Scientist: The target is an ABC-type transport auxiliary lipoprotein component domain-containing protein from unclassified Candidatus Omnitrophota.

Target sequence: MCCLLSGCGYTTRPGLASYLRTVHVKPFVNTIDLTQLTTATNRFPIYRHGMETEVTKAVLNRFQFTGLLRPAGAEKADCRLEGELVQFRRDALRYDADQQVEEWRLSVVVNVRFYDLHVTSETPAWEEGSLTGDTTYFERGSKAESESTALDRAIQDLARRIVERVVENW

Starting binder: MSDEELIRRIYRELRGVRSLEEFKREFKRFLKRHARNPVARMYYNYIVDSPEYDEIFGKYFYEELILYRRRQ

Computed backbone of the complex, before any changes:
């Protein structure tokens, strides 16, 4: 199917506004302790130290990899992304014949806010609550892996979803 | 350069560092030495342009160095 009927117009218009070239990712903030104090359930009362920084790193790396928005310092960026880490969960997905967990799901949950700095720096253009990156991993067997390795994969999934939300402008 | 490769190079080049403040200075010099790599250049730019990032990434990578050292 030829998508070139209108030539130049359709290649530059949909989604992310063409004047947005650079993004400042403000370091993600850990709010898990506050969430634990205010929630009915404390599923993960102790998260891995530095997880919010690992999320920040993963998001920066993802922007650099995709190339649609380049990371930049706060004073020069066209847009700003802010967020906080609100939950870390590990849930049993599957049990073996001995009633032991065979497979886990890890979930890392953030809130994010996106600002178009050509419009205003005071009100987000959009925000997304409970944006979740997750993965599964096996407890035992030939495909078993550590929670730490699986967590790294969940964080990469989270970063992918965050960047997709930003660049898809929907 | 992957983040894991970055941490290995930090261990090799900065393992003698004894404090966070010394690490922040040496880490900045390290990133500049490796500026051909886009990841190292990205961290360098954030750290020099943002005291907030200097503190956060300095502390983060120093703690990673300590943990890496203990596993060796």
């Amino acid at each position: 199917m030829c998508c070139l009927l209108s030539g130049c117009g359709y290649t530059t218009r949909p989604g992310l506004a063409s004047y947005l070239r650079t993004v400042h990712v403000k370091p993600f903030v850990n709010t898990i302790d506050l969430t634990q104090l205010t929630t009915a359930t404390n599923r993960f009362p102790i998260y891995r130290h530095g997880m919010e920084t690992e999320v920040t790193k993963a998001v920066l790396n993802r922007f650099q990899f995709t190339g649609l928005l380049r990371p930049a310092g706060a004073e020069k960026a066209d847009c700003r992304l802010e967020g906080e880490l609100v939950q870390f969960r590990r849930d049993a997905l599957r049990y073996d014949a001995d009633q032991q967990v065979e497979e886990w799901r890890l979930s890392v949950v953030v809130n994010v806010r996106f600002y178009d700095l050509h419009v205003t720096s005071e009100t987000p253009a959009w925000e997304e609550g409970s944006l979740t990156g997750d993965t599964t991993y096996f407890e035992r067997g030939s495909k078993a892996e550590s929670e730490s390795t699986a967590l790294d994969r969940a964080i990469q999934d989270l970063a992918r979803r965050i960047v997709e939300r930003v660049v898809e402008n929907w | 350069m992957s983040d894991e490769e970055l941490i290995r190079r930090i261990y090799r080049e900065l393992r003698g560092v004894r404090s966070l403040e010394e690490f922040k200075r040496e880490f900045k010099r390290f990133l500049k030495r490796h500026a051909r790599n886009p990841v190292a250049r990205m961290y360098y730019n954030y750290i020099v342009d943002s005291p907030e990032y200097d503190e956060i990434f300095g502390k983060y990578f120093y703690e990673e160095l300590i943990l890496y050292r203990r596993r060796q």

Colleague: Every structure and outcome here is computed, with nothing measured in an assay.

Scientist: How does predicted affinity change with glutamate in place of the binder's Asp3 and aspartate in place of Asn45?

Colleague: It rises, making this variant the current lead. Glu3 keeps the salt bridge to target Lys57, while position 45 has no steady contact either way. Elsewhere, binder Asp49 gains a salt bridge to target Lys76, Tyr46 switches hydrogen-bond partners and Met42 loses some packing. Neither replacement can be credited alone.

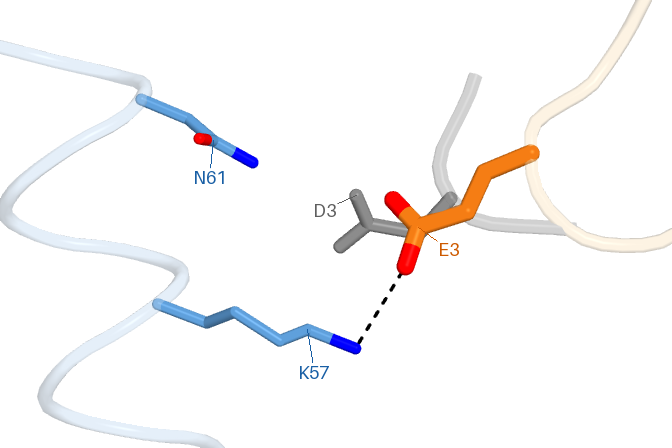
Glutamate in place of Asp3 near target Lys57 and Asn61, with the old side chain gray, the new one orange and target residues blue. Here and below, any dashes link polar atoms that lie close in one sampled model; the description keeps to bonds found in a majority of the models.

Scientist: Would isoleucine in place of Glu52, with glutamine in place of Tyr53, outperform the current lead?

Colleague: No, it is predicted to do far worse, with no reliable pose. Glu52 lies against target Pro27 and hydrogen-bonds to His24. Tyr53 touches target His24 and Leu60 and hydrogen-bonds to His24 and the Val25 backbone. Losing either the acid or the ring could be responsible.

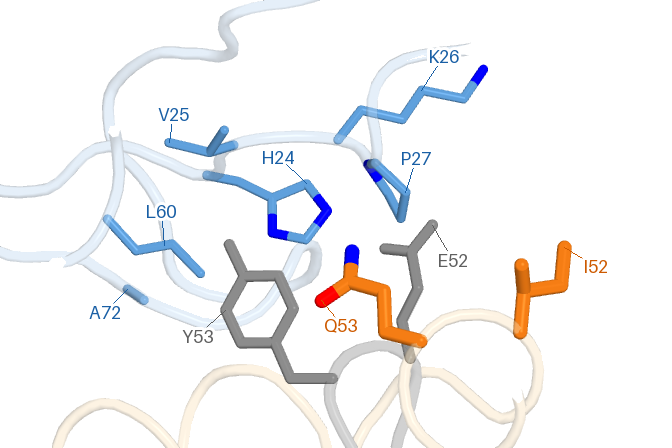
Isoleucine in place of Glu52 and glutamine in place of Tyr53, with target His24, Val25, Pro27 and Leu60.

Scientist: What does leucine in place of Ile56 mean for binding?

Colleague: Predicted binding is about the same, so the lead keeps isoleucine. Both touch target Pro27, and leucine also reaches Thr53 and Thr56. The site seems to accept either hydrophobic shape, and the extra contacts bring no clear benefit.

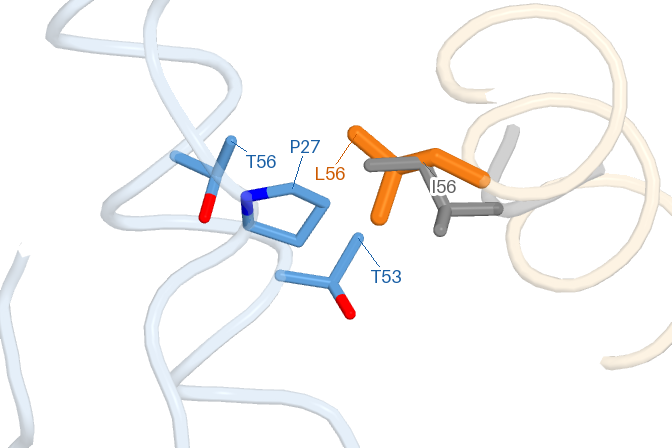
Leucine in place of Ile56, with target Pro27, Thr53 and Thr56.

Scientist: What happens to affinity with valine in place of Tyr46, in the binder's third helix?

Colleague: Predicted affinity rises, and valine is carried forward. Tyrosine packs against target Leu60 and Pro71 and hydrogen-bonds to Asn61 and nearby backbone, whereas valine only grazes Leu60, Pro71 and Ala72. Binder Met42 now settles against target Leu60 and Pro71, and Glu3 hydrogen-bonds to Asn61, though Glu52 and Tyr53 lose their bonds to His24. The smaller side chain may let the helix seat better.

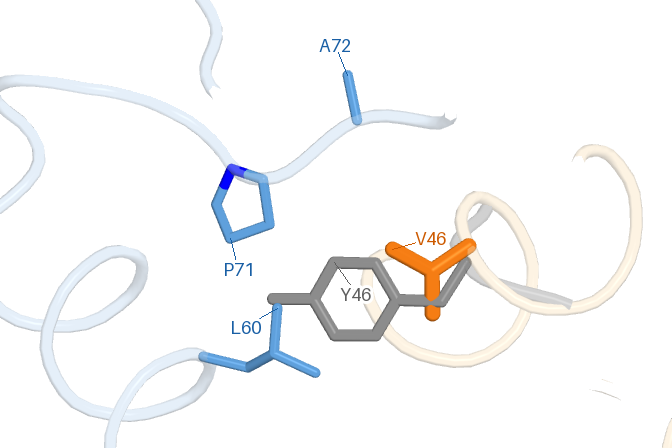
Valine in place of Tyr46, with target Leu60, Pro71 and Ala72 and the old binder laid onto the new pose.

Scientist: Would isoleucine in place of Val46, with valine in place of Glu52, beat that lead?

Colleague: No, the prediction is far worse, with no dependable pose. Isoleucine adds bulk where valine lightly meets target Leu60, Pro71 and Ala72, and the acid beside Pro27 disappears. Their effects can't be separated.

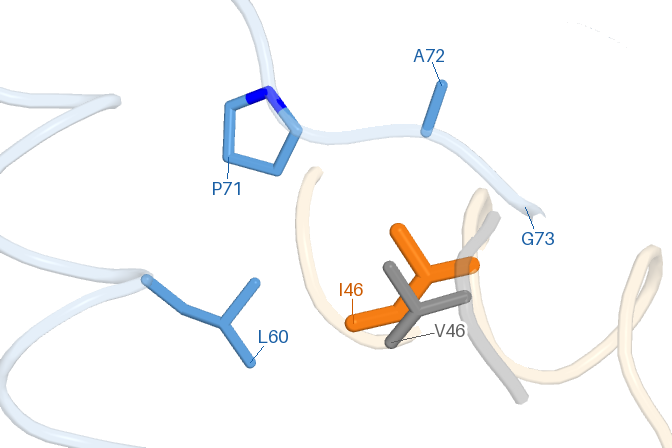
Isoleucine in place of Val46, with target Leu60, Pro71, Ala72 and Gly73.

Scientist: How does binding fare with phenylalanine in place of both Glu52 and Tyr53?

Colleague: It is predicted to be much weaker, and the binder has no convincing placement. Phenylalanine keeps a ring at 53, where tyrosine spans target His24, Val25, Pro27, Thr56 and Leu60, but lacks the hydroxyl for bonding to the Val25 backbone. With Glu52 also gone, the hydroxyl's worth remains uncertain.

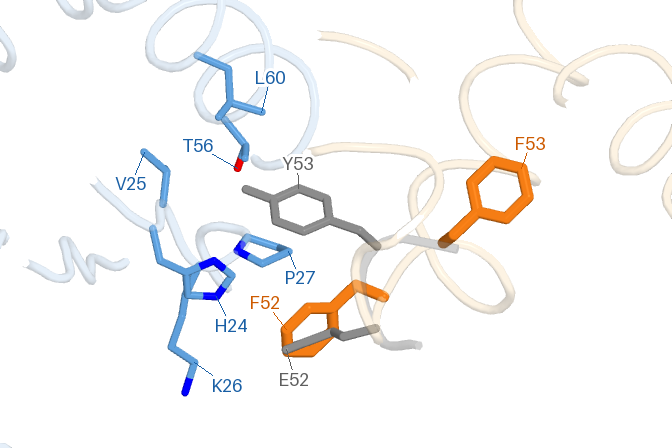
Phenylalanine in place of Glu52 and Tyr53, with target His24, Val25, Pro27, Thr56 and Leu60.

Scientist: Which way does affinity move with tyrosine in place of Asp45 and tryptophan in place of Glu52?

Colleague: Predicted affinity falls sharply, leaving no trustworthy pose. Asp45 has no steady contact to lose, which casts suspicion on the large ring introduced beside target Pro27. Still, both replacements remove a negative charge.

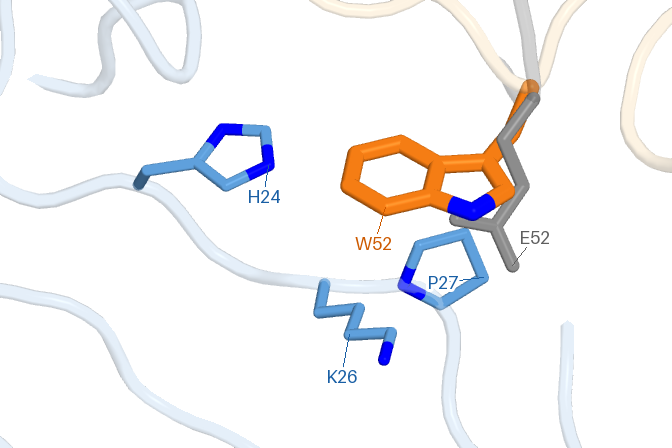
Tryptophan in place of Glu52, with target His24, Lys26 and Pro27.

Scientist: Would asparagine in place of Val39, with tyrosine in place of Val46, outperform the current lead?

Colleague: No, it is expected to underperform. Position 39 loses its faint touch on target Asn61. The restored tyrosine packs against target His24, Leu60, Pro71 and Ala72 and hydrogen-bonds to His24 and the backbone of Val25 and Ala72. Those contacts don't explain the decline, which fits the earlier preference for valine, although Asn39 may contribute.

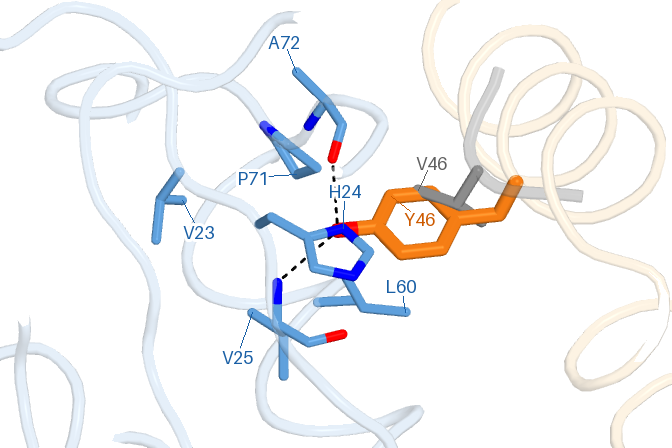
Tyrosine in place of Val46, with target His24, Val25, Leu60, Pro71 and Ala72.

Scientist: What follows for binding from tryptophan in place of Tyr43 and leucine in place of Glu52?

Colleague: Predicted binding is greatly reduced, with no credible pose. Tyr43 rests against target Lys57 and hydrogen-bonds to Asn61, an arrangement the bulkier tryptophan may not reproduce. Leucine also removes the acid by Pro27, so either could be at fault.

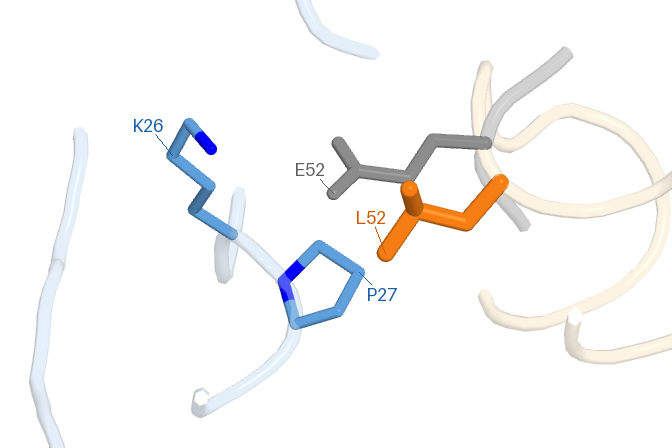
Leucine in place of Glu52, with target Lys26 and Pro27 and the variant laid onto the earlier design's pose.

Scientist: How does affinity respond to glutamate in place of Phe57, in the binder's fourth helix?

Colleague: It drops steeply in the prediction, and no pose is reliable. The ring lies against Thr53, Lys57 and Leu60 on the target's helix. Despite the nearby lysine, this spot appears to need hydrophobic cover, and burying a carboxylate there would be costly.

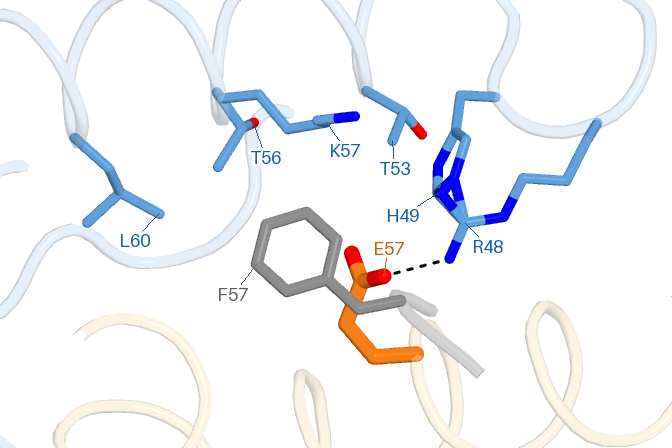
Glutamate in place of Phe57, with target Thr53, Thr56, Lys57 and Leu60.

Scientist: Would leucine in place of Asp45, with lysine in place of Glu52, improve on the lead?

Colleague: No, it is predicted to fall far behind, without a dependable pose. Asp45 has no steady partner, while Glu52 sits against target Pro27. Reversing its charge near target Lys26 might cause repulsion, but this pair can't establish that.

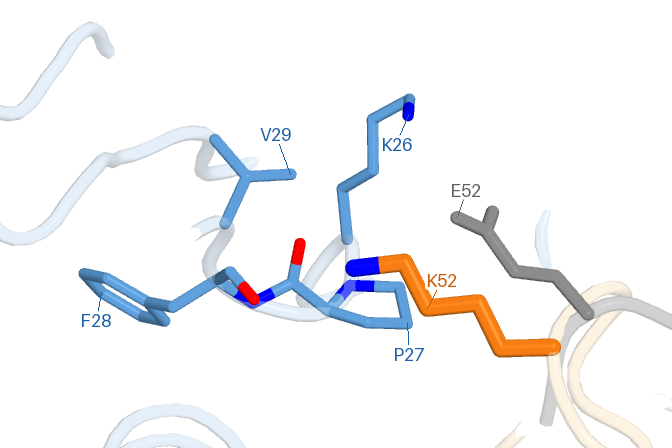
Lysine in place of Glu52, with target Lys26, Pro27, Phe28 and Val29 and the variant laid onto the earlier design's pose.

Scientist: What does lysine in place of Asp49, in the binder's loop, do to binding?

Colleague: Modelled binding is much weaker. Aspartate lies against target Gly73 and forms a salt bridge with Lys76, while lysine just brushes Gly73. Trading an attractive pair for like charges probably accounts for the loss.

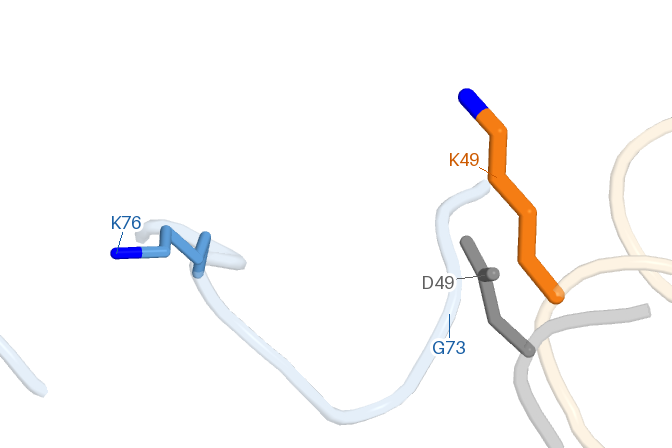
Lysine in place of Asp49, with target Gly73 and Lys76.

Scientist: And how does affinity change with threonine in place of neighboring Ser50?

Colleague: Predicted affinity rises, and this becomes the current lead. Serine has no steady contact, whereas threonine lightly touches target His24, Gly73 and Ala74. Binder Val46 also sits more firmly against target Pro71. The added methyl may fill a small gap or steady the loop.

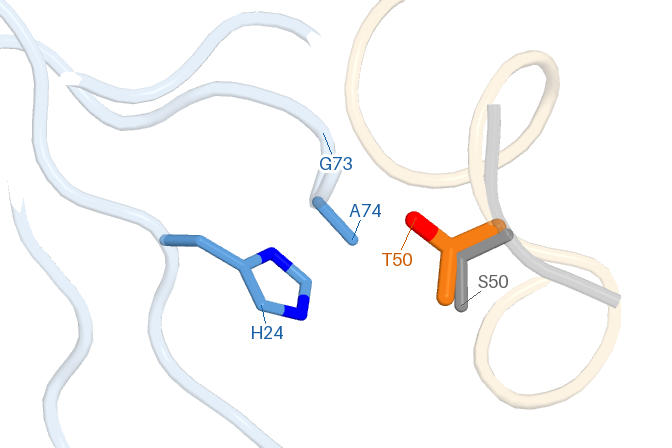
Threonine in place of Ser50, with target His24, Gly73 and Ala74.

Scientist: Would alanine in place of Glu52, on its own, outperform that lead?

Colleague: No, it is predicted to do far worse. Alanine scarcely reaches target Pro27, and binder Met42 loses contact with target Asn61. This isolates Glu52 as important. Lost packing alone seems insufficient, since variants with large side chains here also fare badly. All lack the negative charge, which may suit target Lys26, though no salt bridge to it appears.

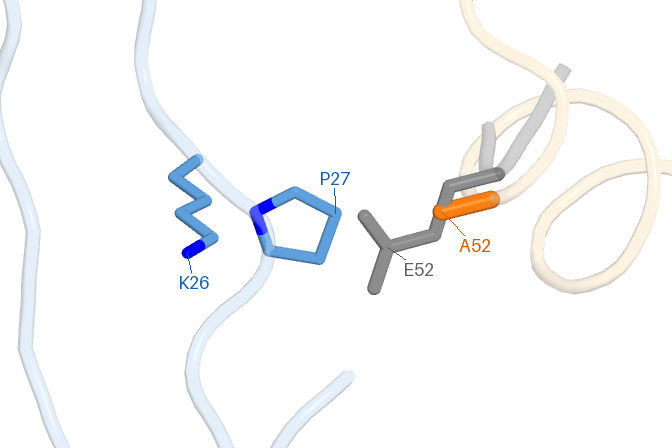
Alanine in place of Glu52, with target Lys26 and Pro27.

Scientist: What is the effect on binding of aspartate in place of Glu3 and isoleucine in place of Glu63?

Colleague: Predicted binding is enhanced, and both are kept. Asp3, the starting residue, retains the salt bridge to target Lys57 but loses the hydrogen bond to Asn61. Ile63 packs against target His49, where glutamate made a hydrogen bond. Binder Glu64 gains a salt bridge to target Arg48, while Tyr43 slips off Lys57. The fourth helix may sit better, but neither replacement is tested alone.

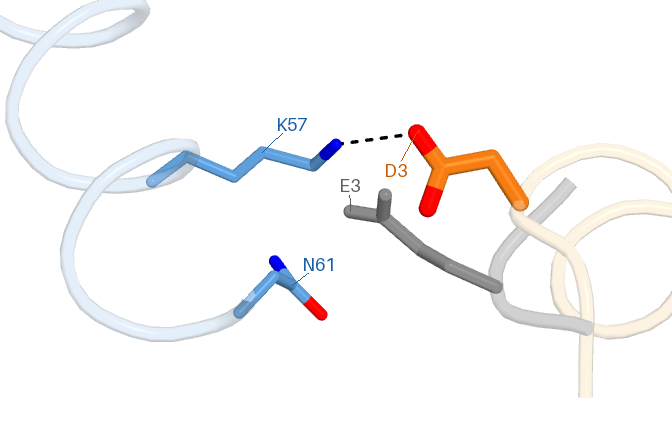
Aspartate in place of Glu3, with target Lys57 and Asn61.

Scientist: Which design is best overall?

Colleague: That one, predicted to bind far better than the start, with a confidently modelled interface. It carries Asp45, Val46, Thr50 and Ile63.

Final binder: MSDEELIRRIYRELRGVRSLEEFKREFKRFLKRHARNPVARMYYDVIVDTPEYDEIFGKYFYIELILYRRRQ

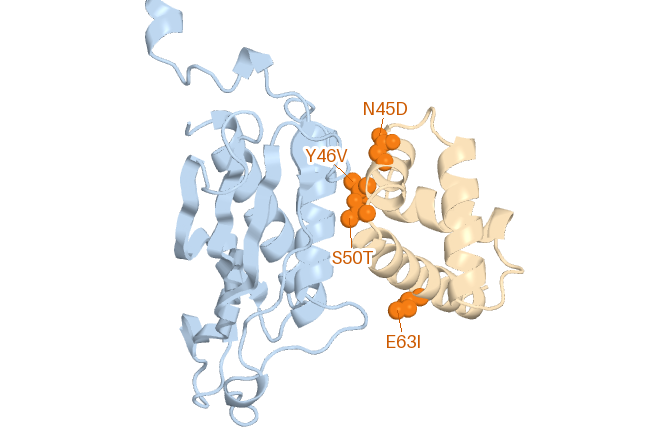
The final complex, with the target pale blue, the binder pale orange and side chains that differ from the start as orange spheres.

Scientist: So what does this target want from a binder?

Colleague: The predictions favor hydrophobic packing bordered by acids. Binder Phe57 covers target Lys57 and Leu60, Met42 meets Leu60 and Pro71, and isoleucine or leucine at 56 meets Pro27. Binder Tyr53, Tyr43 and Tyr60 hydrogen-bond to the target's Val25 backbone, Asn61 and Glu54, respectively, though none is tested alone. Valine suits position 46, and threonine suits 50.

Among the binder's acids, the strongest evidence is for Glu52 beside target Pro27 and Asp49 opposite Lys76. Either acid at 3 pairs with target Lys57, and Glu64 pairs with Arg48, next to Ile63 on target His49. The predictions argue against replacing Glu52, putting a positive charge at 49, burying an acid at 57 or returning to tyrosine at 46, however many contacts it offers.